# Designing a minibinder against a plant CS domain

An exposed β-strand poses a mixed chemical problem: its backbone offers hydrogen bonds with strict geometry, while its side chains need partners of their own. The site on this target, a CS domain-containing protein from Mesangiospermae, combined aromatic, polar and charged residues, so a binder had to cover oily surface without stranding polar groups away from water.

Target sequence: MAEKLAPEKRHGFFHGGQKVFEWDQTLEEVNMYVTLPPNVPKKLFYSKIQSKHVEVGIKGNPPYLNHDLSCPVKTDSSFWTIEDDTLHITLQKRDKGQTWPSPILGEGQLDPYSVDVEQKRLMLQRFQEEKAICKTSPLLMQSWK

Starting minibinder: MARFSERDRRLLARLERAARRANGDREITFGMASPDDKLSPAVAEVLRENFPGFRFVFYFYSS

In silico complex, binder last:
Amino acid sequence: MAEKLAPEKRHGFFHGGQKVFEWDQTLEEVNMYVTLPPNVPKKLFYSKIQSKHVEVGIKGNPPYLNHDLSCPVKTDSSFWTIEDDTLHITLQKRDKGQTWPSPILGEGQLDPYSVDVEQKRLMLQRFQEEKAICKTSPLLMQSWK
Amino acid sequence: MARFSERDRRLLARLERAARRANGDREITFGMASPDDKLSPAVAEVLRENFPGFRFVFYFYSS
């Protein structure tokens, strides 16, 4: 459904025909959105983020997600939140500007055409942001020097 | 000059966004990637000053 401020469309990550999580990305970040079971206390959920690996689960159980990441992330800048019943993982890309075809290495890949479209979308957004900054504050940017 | 690290800025931005979107229970649970990372007191103070009705629960790894 269209909203008053339309967000970027999230991609579904499917395994065996079931949506496991949703994700999106910016030039600098990959976001993963995992729906949590509502009957489990929040303190029992865990999320472990390593440079090329992510693990999500419930303490004392086999992991729900336990996968290598497509590209390296900066662990010292990556974090997660639980908002309502959604675990939101934010992965900071080590190589900024690289467009990920999936958060997970070798699985759930967007097709090459979709990756190209995604990359162009992100590059256009960056260009528009740089153009707006210059249009808004050319003298102010100069005075900050 | 007292500045937040890039990580702290990004974390603050996310927690503030989550707080602005929150409904009902005014509690936000979060954690960091590394077990050695600790929540900066400066970050905690900004959250307390700007969202005094919220509880920001910092979660440690259990291993």

All structures, and all judgments of whether binding rose, fell or held steady, were computed rather than measured. Each variant carried mutations in the binder and was compared with the working design, the best one up to that point.

## The first helix and the strands

The first variant combined Leu11Phe, Leu15Arg and Tyr61Arg. In the binder's first helix, Leu11 had rested on target Phe79 and Leu15 had grazed target Thr81, while Tyr61 in the second strand lay against target Lys48. Binding was predicted to weaken greatly, and no reliable complex emerged. Arginine beside that lysine may have been repelled, but the three effects could not be separated.

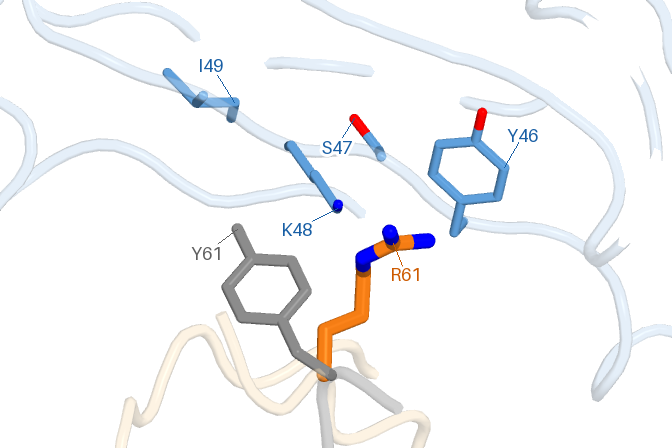
Tyr61Arg overlaid on the earlier pose near target Lys48 and Ile49, with the old side chain gray, the new one orange and target residues blue. In every panel, a dashed line is a polar contact in that particular model; only those that persist from model to model count as bonds in the text.

Arg14Met was paired with Gly31Gln. Helical Arg14 had contacted target Phe79, Thr81 and His88, hydrogen-bonding to His88 and Thr90, and Gly31 in the first strand had shared a backbone hydrogen bond with target Trp80. The pair was expected to hurt badly. The binder could not be placed with confidence, perhaps because methionine lacked arginine's hydrogen-bond donors or because glutamine crowded the strand pairing.

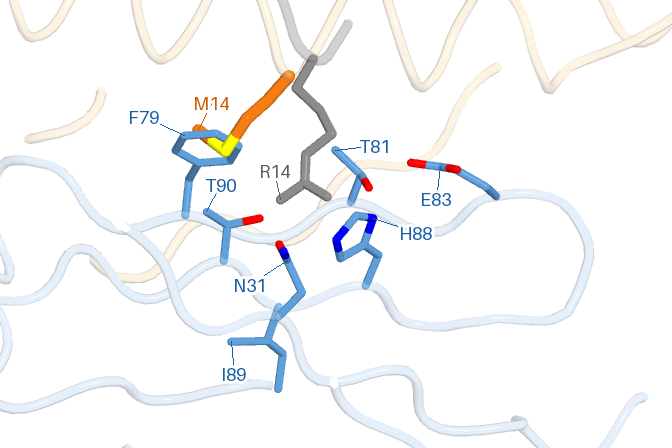
Arg14Met overlaid on the earlier pose, with target Phe79, Thr81, His88 and Thr90.

Next came Leu11Phe, Gly31Trp and Met32Tyr. Leu11 had met target Phe79, Gly31 had paired with target Trp80, and its neighbor Met32 had brushed target Ser78, Phe79 and Trp80. This variant was predicted to bind far more weakly, again without a dependable structure. Three new aromatic side chains may have been too bulky for so close an approach.

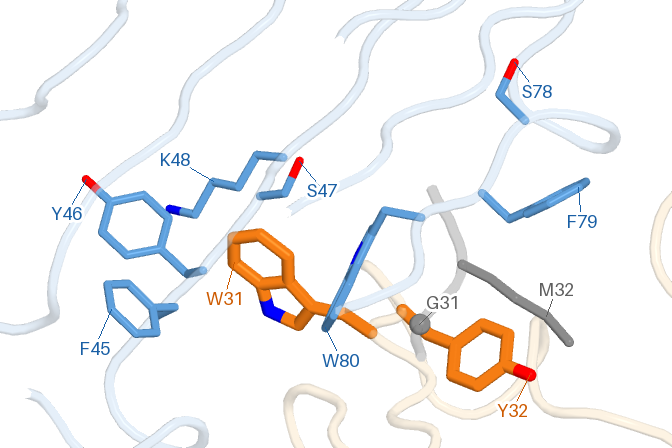
Gly31Trp and Met32Tyr overlaid on the earlier pose, near target Ser78, Phe79 and Trp80.

Gly31Leu altered only the residue whose backbone bonded to target Trp80. It was predicted to weaken binding severely and gave no trustworthy complex. Glycine, with just a hydrogen for a side chain, probably let the backbones approach more closely than leucine could. Similar crowding could have accounted for the glutamine and tryptophan variants.

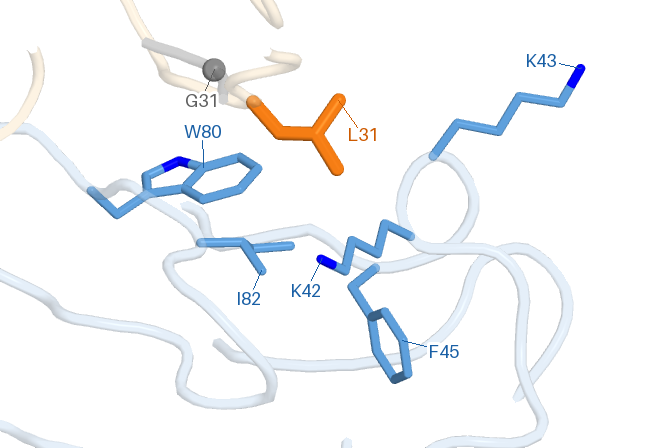
Gly31Leu with target Phe45, Trp80 and Ile82.

Arg10Lys was tested with Ile28Lys. Helical Arg10 had formed salt bridges with target Glu28 and Glu29, hydrogen-bonded to target Gln92 and leaned on target Phe79. Ile28, in the first strand, had skimmed target Ile82. Predicted binding weakened. Lys10 kept only glancing contacts, Lys28 had no steady partner, and binder Ala33 lost its backbone bond to target Ser78, although some contacts formed elsewhere. Lysine preserved the charge at position 10 but probably could not bridge several partners as arginine's broad guanidinium group had.

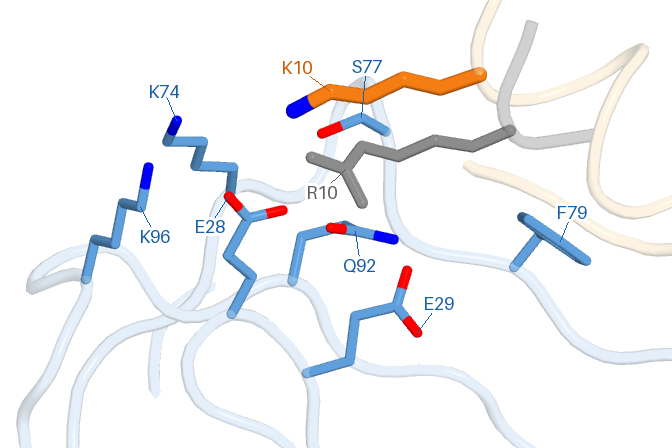
Arg10Lys with target Glu28, Glu29, Phe79 and Gln92.

## The rim and the face over target Phe79

Another variant carried Arg7Ala, Arg21Ala and Asp37Glu. In the helix, Arg7 had touched target Ser77 and Arg21 had lacked a steady partner, while loop residue Asp37 just reached target Thr75 and Asp76. Binding was predicted to stay about the same, so the mutations were not kept. Ala7 still met target Ser77 and Glu37 settled against target Asp76, suggesting that neither arginine was essential.

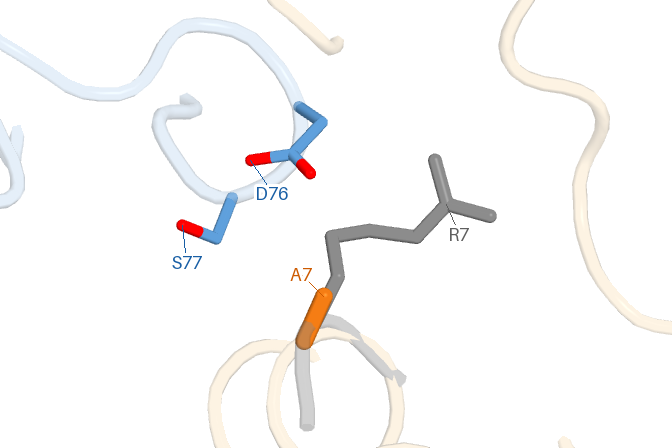
Arg7Ala beside target Asp76 and Ser77.

Arg21Lys, Phe30Glu and Ala33Leu followed. Arg21 had been free of lasting contacts, and Phe30 in the first strand had covered target Thr81. Ala33 had nestled among target Ile49, Thr75 and Ser78, bonding to the Ser78 backbone. The combination was expected to hurt greatly, and its placement was uncertain. Burying a charge at position 30 or overfilling the space at 33 were both plausible causes.

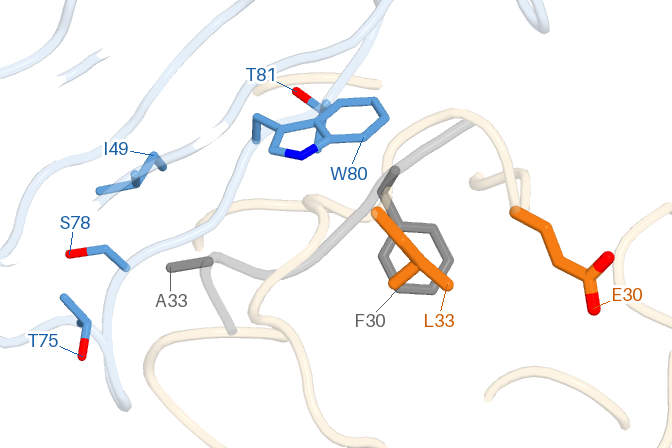
Ala33Leu and Phe30Glu overlaid on the earlier pose, with target Ile49, Thr75, Ser78 and Thr81.

Leu11Phe, Arg14Val and Phe30Trp changed three residues that together had covered target Phe79, Thr81 and His88. The variant was predicted to bind more weakly. The binder shifted and all three new side chains met target Phe79, but position 14 lost its hydrogen bonds and binder Arg10 lost its salt bridge to target Glu28. Nonpolar contact apparently did not repay these changes.

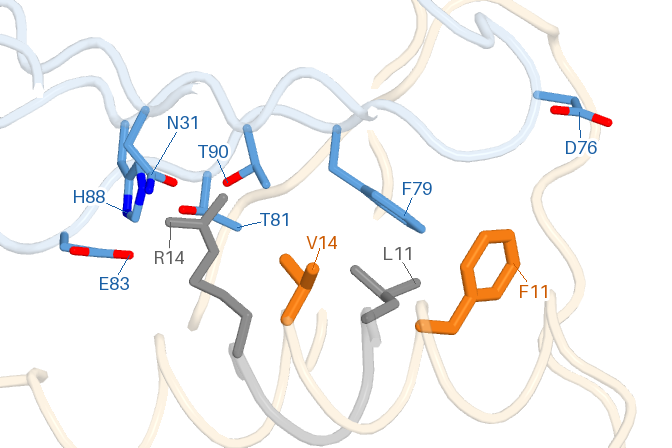
Arg14Val and Leu11Phe with target Phe79, Thr81, His88 and Thr90.

Arg14Pro and Leu15Ala replaced the arginine bonded to target His88 and Thr90 and the leucine grazing target Thr81. Predicted binding was essentially unchanged, despite proline's tendency to disrupt helices, and the starting sequence remained the working design. In a shifted pose, Pro14 touched target Phe79, binder Arg21 hydrogen-bonded to target His88, and binder Arg10 traded its glutamate partners for target Asp76. This rearrangement may have compensated for losing Arg14.

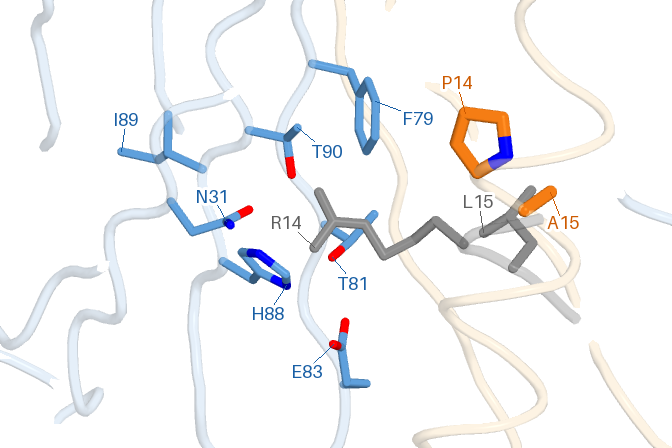
Arg14Pro and Leu15Ala with target Phe79, Thr81 and His88.

## The loops and flanking positions

Arg21Gln and Ser34Asp changed a helix residue and a loop residue, neither in steady contact with the target. Together they were expected to help, and both entered the working design. Gln21 only brushed target Asp84 and Asp34 found no partner, so the contacts did not explain the gain.

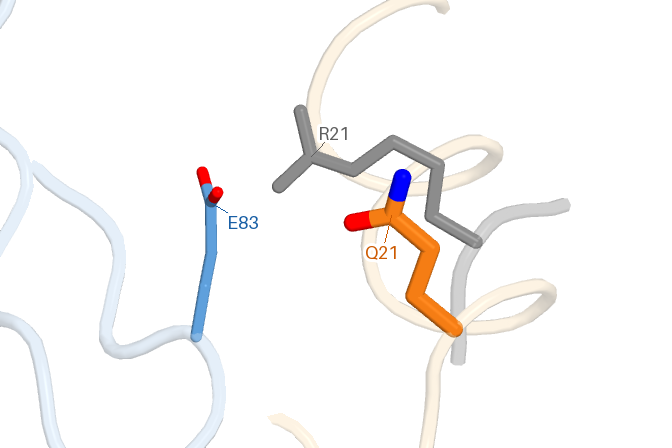
Arg21Gln near target Glu83.

Arg7Leu, Tyr59Phe and Ser63Gln came next. Arg7 had rested on target Ser77, second-strand Tyr59 had lain against target Lys43 and Trp80, and terminal Ser63 had made no lasting contact. The set was predicted to strengthen binding and was carried forward. Phe59 stayed on target Trp80, while Leu7 and Gln63 made only light contacts. As the pose shifted, binder Arg10 gained a hydrogen bond to the target Ser77 backbone, and binder Arg14 gained bonds to target Thr81 and the His88 backbone. These may have outweighed the losses, which included binder Leu11's contact with target Phe79.

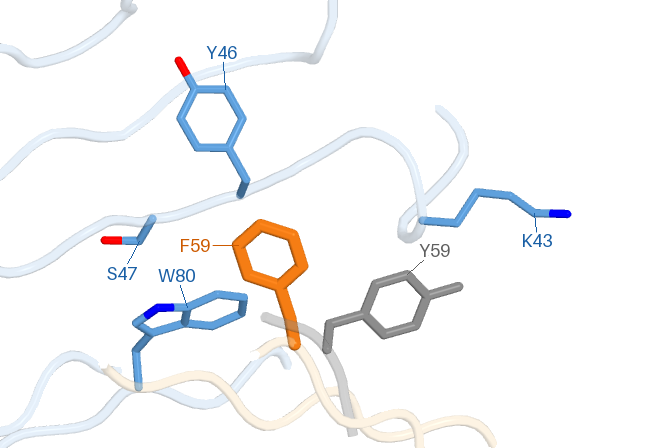
Tyr59Phe with target Lys43 and Trp80.

Phe4Leu, Glu6Ala and Met32His were then combined. Near the binder's amino terminus, Phe4 and Glu6 had no steady partners in the working design, whereas Met32 lay against target Asp76 and Phe79. Weaker binding was predicted. His32 made a backbone hydrogen bond to target Trp80, but the methionine's packing vanished and the shifted binder lost Arg10's bond to target Ser77. A rigid, polar ring may have fitted less well than flexible methionine.

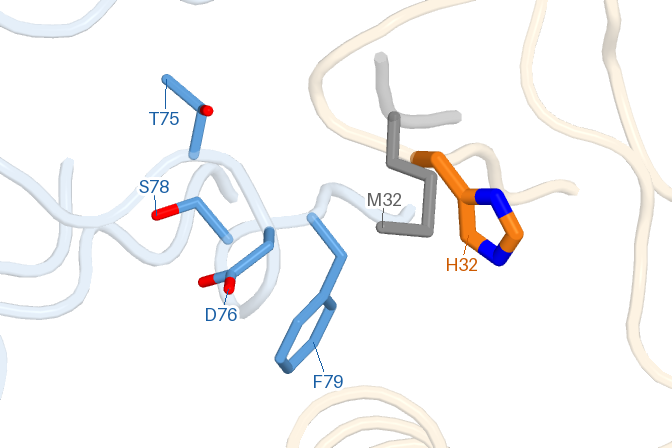
Met32His with target Asp76, Ser78 and Phe79.

## Helix and strand side chains around target Phe79 and Trp80

Leu11Ile changed a single helix residue that by then had no steady target contact. The variant was predicted to bind more tightly and became the working design. Ile11 restored contact with target Phe79, and binder Lys38 gained a salt bridge to target Asp76. Because isoleucine matches leucine in size but branches nearer the backbone, the benefit probably arose from shape.

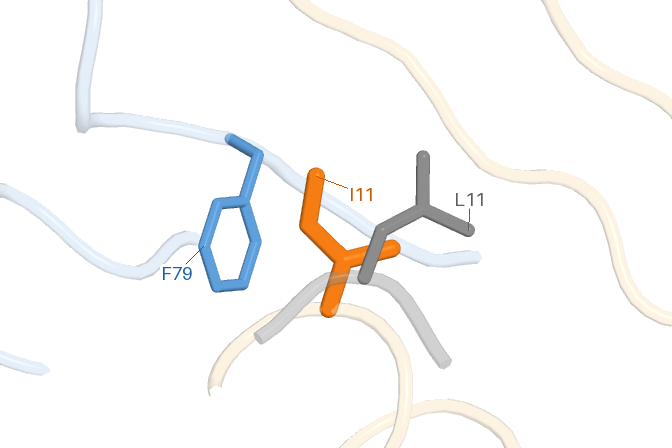
Leu11Ile beside target Phe79.

Thr29Ile, Met32His and Ser40Ala were tried together. First-strand Thr29 had touched target Trp80 and paired with the target Ile82 backbone, Met32 had covered target Asp76 and Phe79, and loop residue Ser40 had no regular partner. The mutations were expected to hurt. Ile29 kept the backbone bond and added packing against target Lys42 and Ile82. His32 bonded to the target Asp76 backbone but left Phe79, and binder Lys38 lost its salt bridge. Those losses may have outweighed the additions.

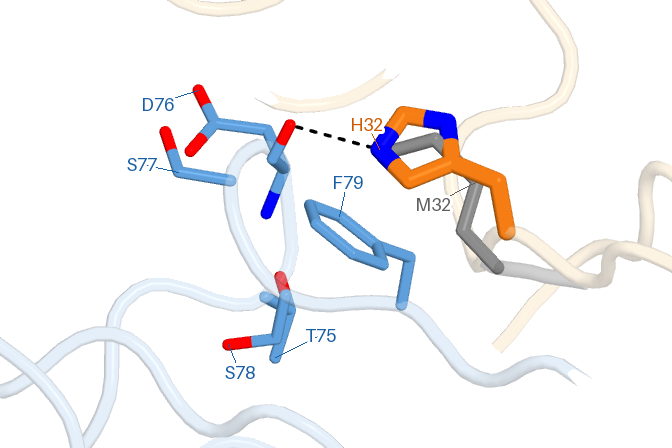
Met32His with target Asp76, Ser77 and Phe79.

Another combination was Ala22Ser, Met32His and Glu49Arg. Loop residue Ala22 had grazed target Asp84, Met32 had lain on target Asp76 and Phe79, and Glu49 in the second helix had no stable target contact. Binding was predicted to weaken sharply. Ser22 and Arg49 found no new partners, His32 made only faint contacts, and the links from binder Lys38 to target Asp76 and binder Gln63 to target Thr75 disappeared. A looser hold on that target loop was a plausible cause.

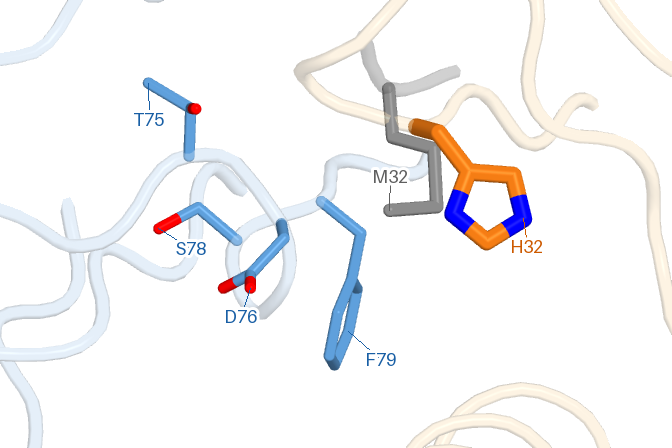
Met32His with target Thr75, Asp76, Ser78 and Phe79.

Thr29Ile and Met32His were also tested as a pair, replacing the threonine beside target Trp80 and Ile82 and the methionine on target Asp76 and Phe79. This variant was predicted to bind much more weakly. Ile29 again added packing, but His32 scarcely reached the target and binder Gln63 lost its bond to target Thr75. Every variant containing Met32His had lost ground, which suggested a preference for methionine, although that mutation was never tested alone.

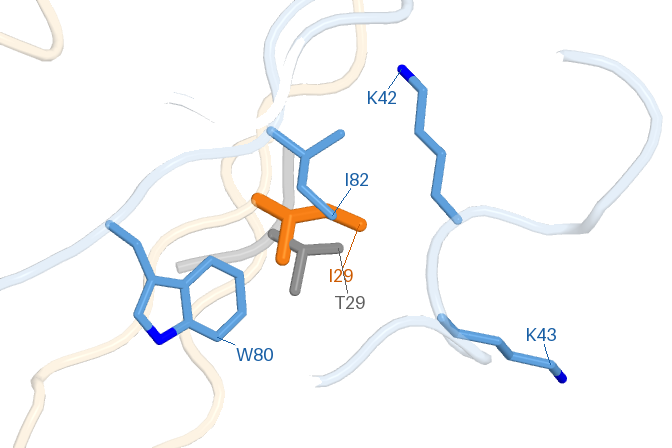
Thr29Ile with target Lys42, Trp80 and Ile82.

Val57Ile enlarged a second-strand residue that had no steady contact with the target. It was expected to hurt severely. Ile57 likewise had no partner, yet binder Asn23, Phe30 and Met32 lost contacts with target Asp84, Thr81 and Asp76, respectively, while binder Phe4 and Leu7 gained others. The extra carbon may have disturbed the binder's own packing and so moved its binding face.

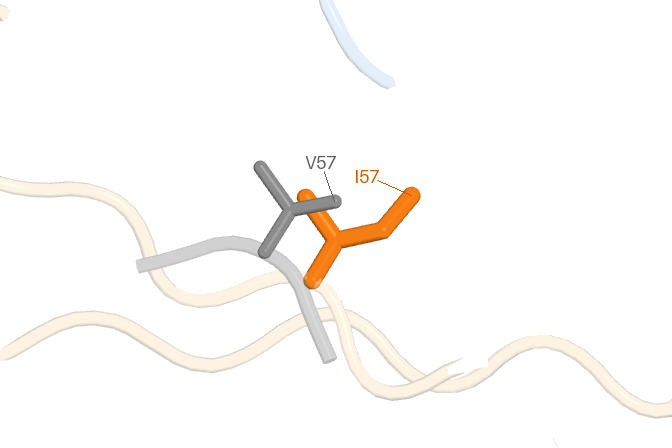
Val57Ile, with no target residue close enough to be drawn.

## What the target wanted from a binder

The best design carried Arg7Leu, Leu11Ile, Arg21Gln, Ser34Asp, Tyr59Phe and Ser63Gln. It was predicted to bind far more tightly than the starting design, with a confidently modelled interface.

Final sequence: MARFSELDRRILARLERAARQANGDREITFGMADPDDKLSPAVAEVLRENFPGFRFVFFFYSQ

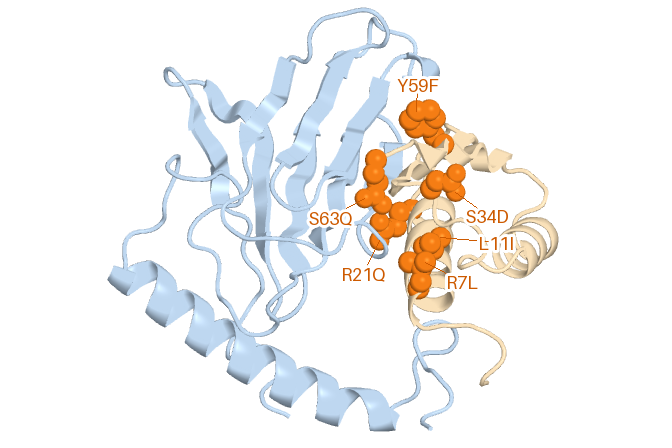
The final complex, with the target pale blue, the binder pale orange and side chains that differ from the start as orange spheres.

The predictions favored a binder strand paired closely with the target, with the backbones of binder Thr29 and Gly31 bonded to target Ile82 and Trp80. Glycine at position 31 was the clearest preference. Around target Phe79 they favored well-fitted nonpolar side chains: isoleucine at 11 and, on evidence from combined mutations, phenylalanine at 30 and methionine at 32. Aromatic residues at binder positions 59 and 61 covered target Trp80 and Lys48.

Polar contacts surrounded this center in the favored model. Binder Arg10 engaged target Glu29, Ser77 and Gln92, and binder Arg14 bonded to target Thr81, His88 and Thr90, though one rearranged variant managed without it. Binder Lys38 and Gln63 held the target loop at Asp76 and Thr75.

The predictions argued against added bulk at position 31, or at position 57 despite its lack of direct contact. Less conclusively, they disfavored histidine at 32, phenylalanine at 11, lysine at 10, leucine at 33 and charged residues at 30 or 61. Extra contacts were not enough to improve predicted binding when the surrounding fit deteriorated.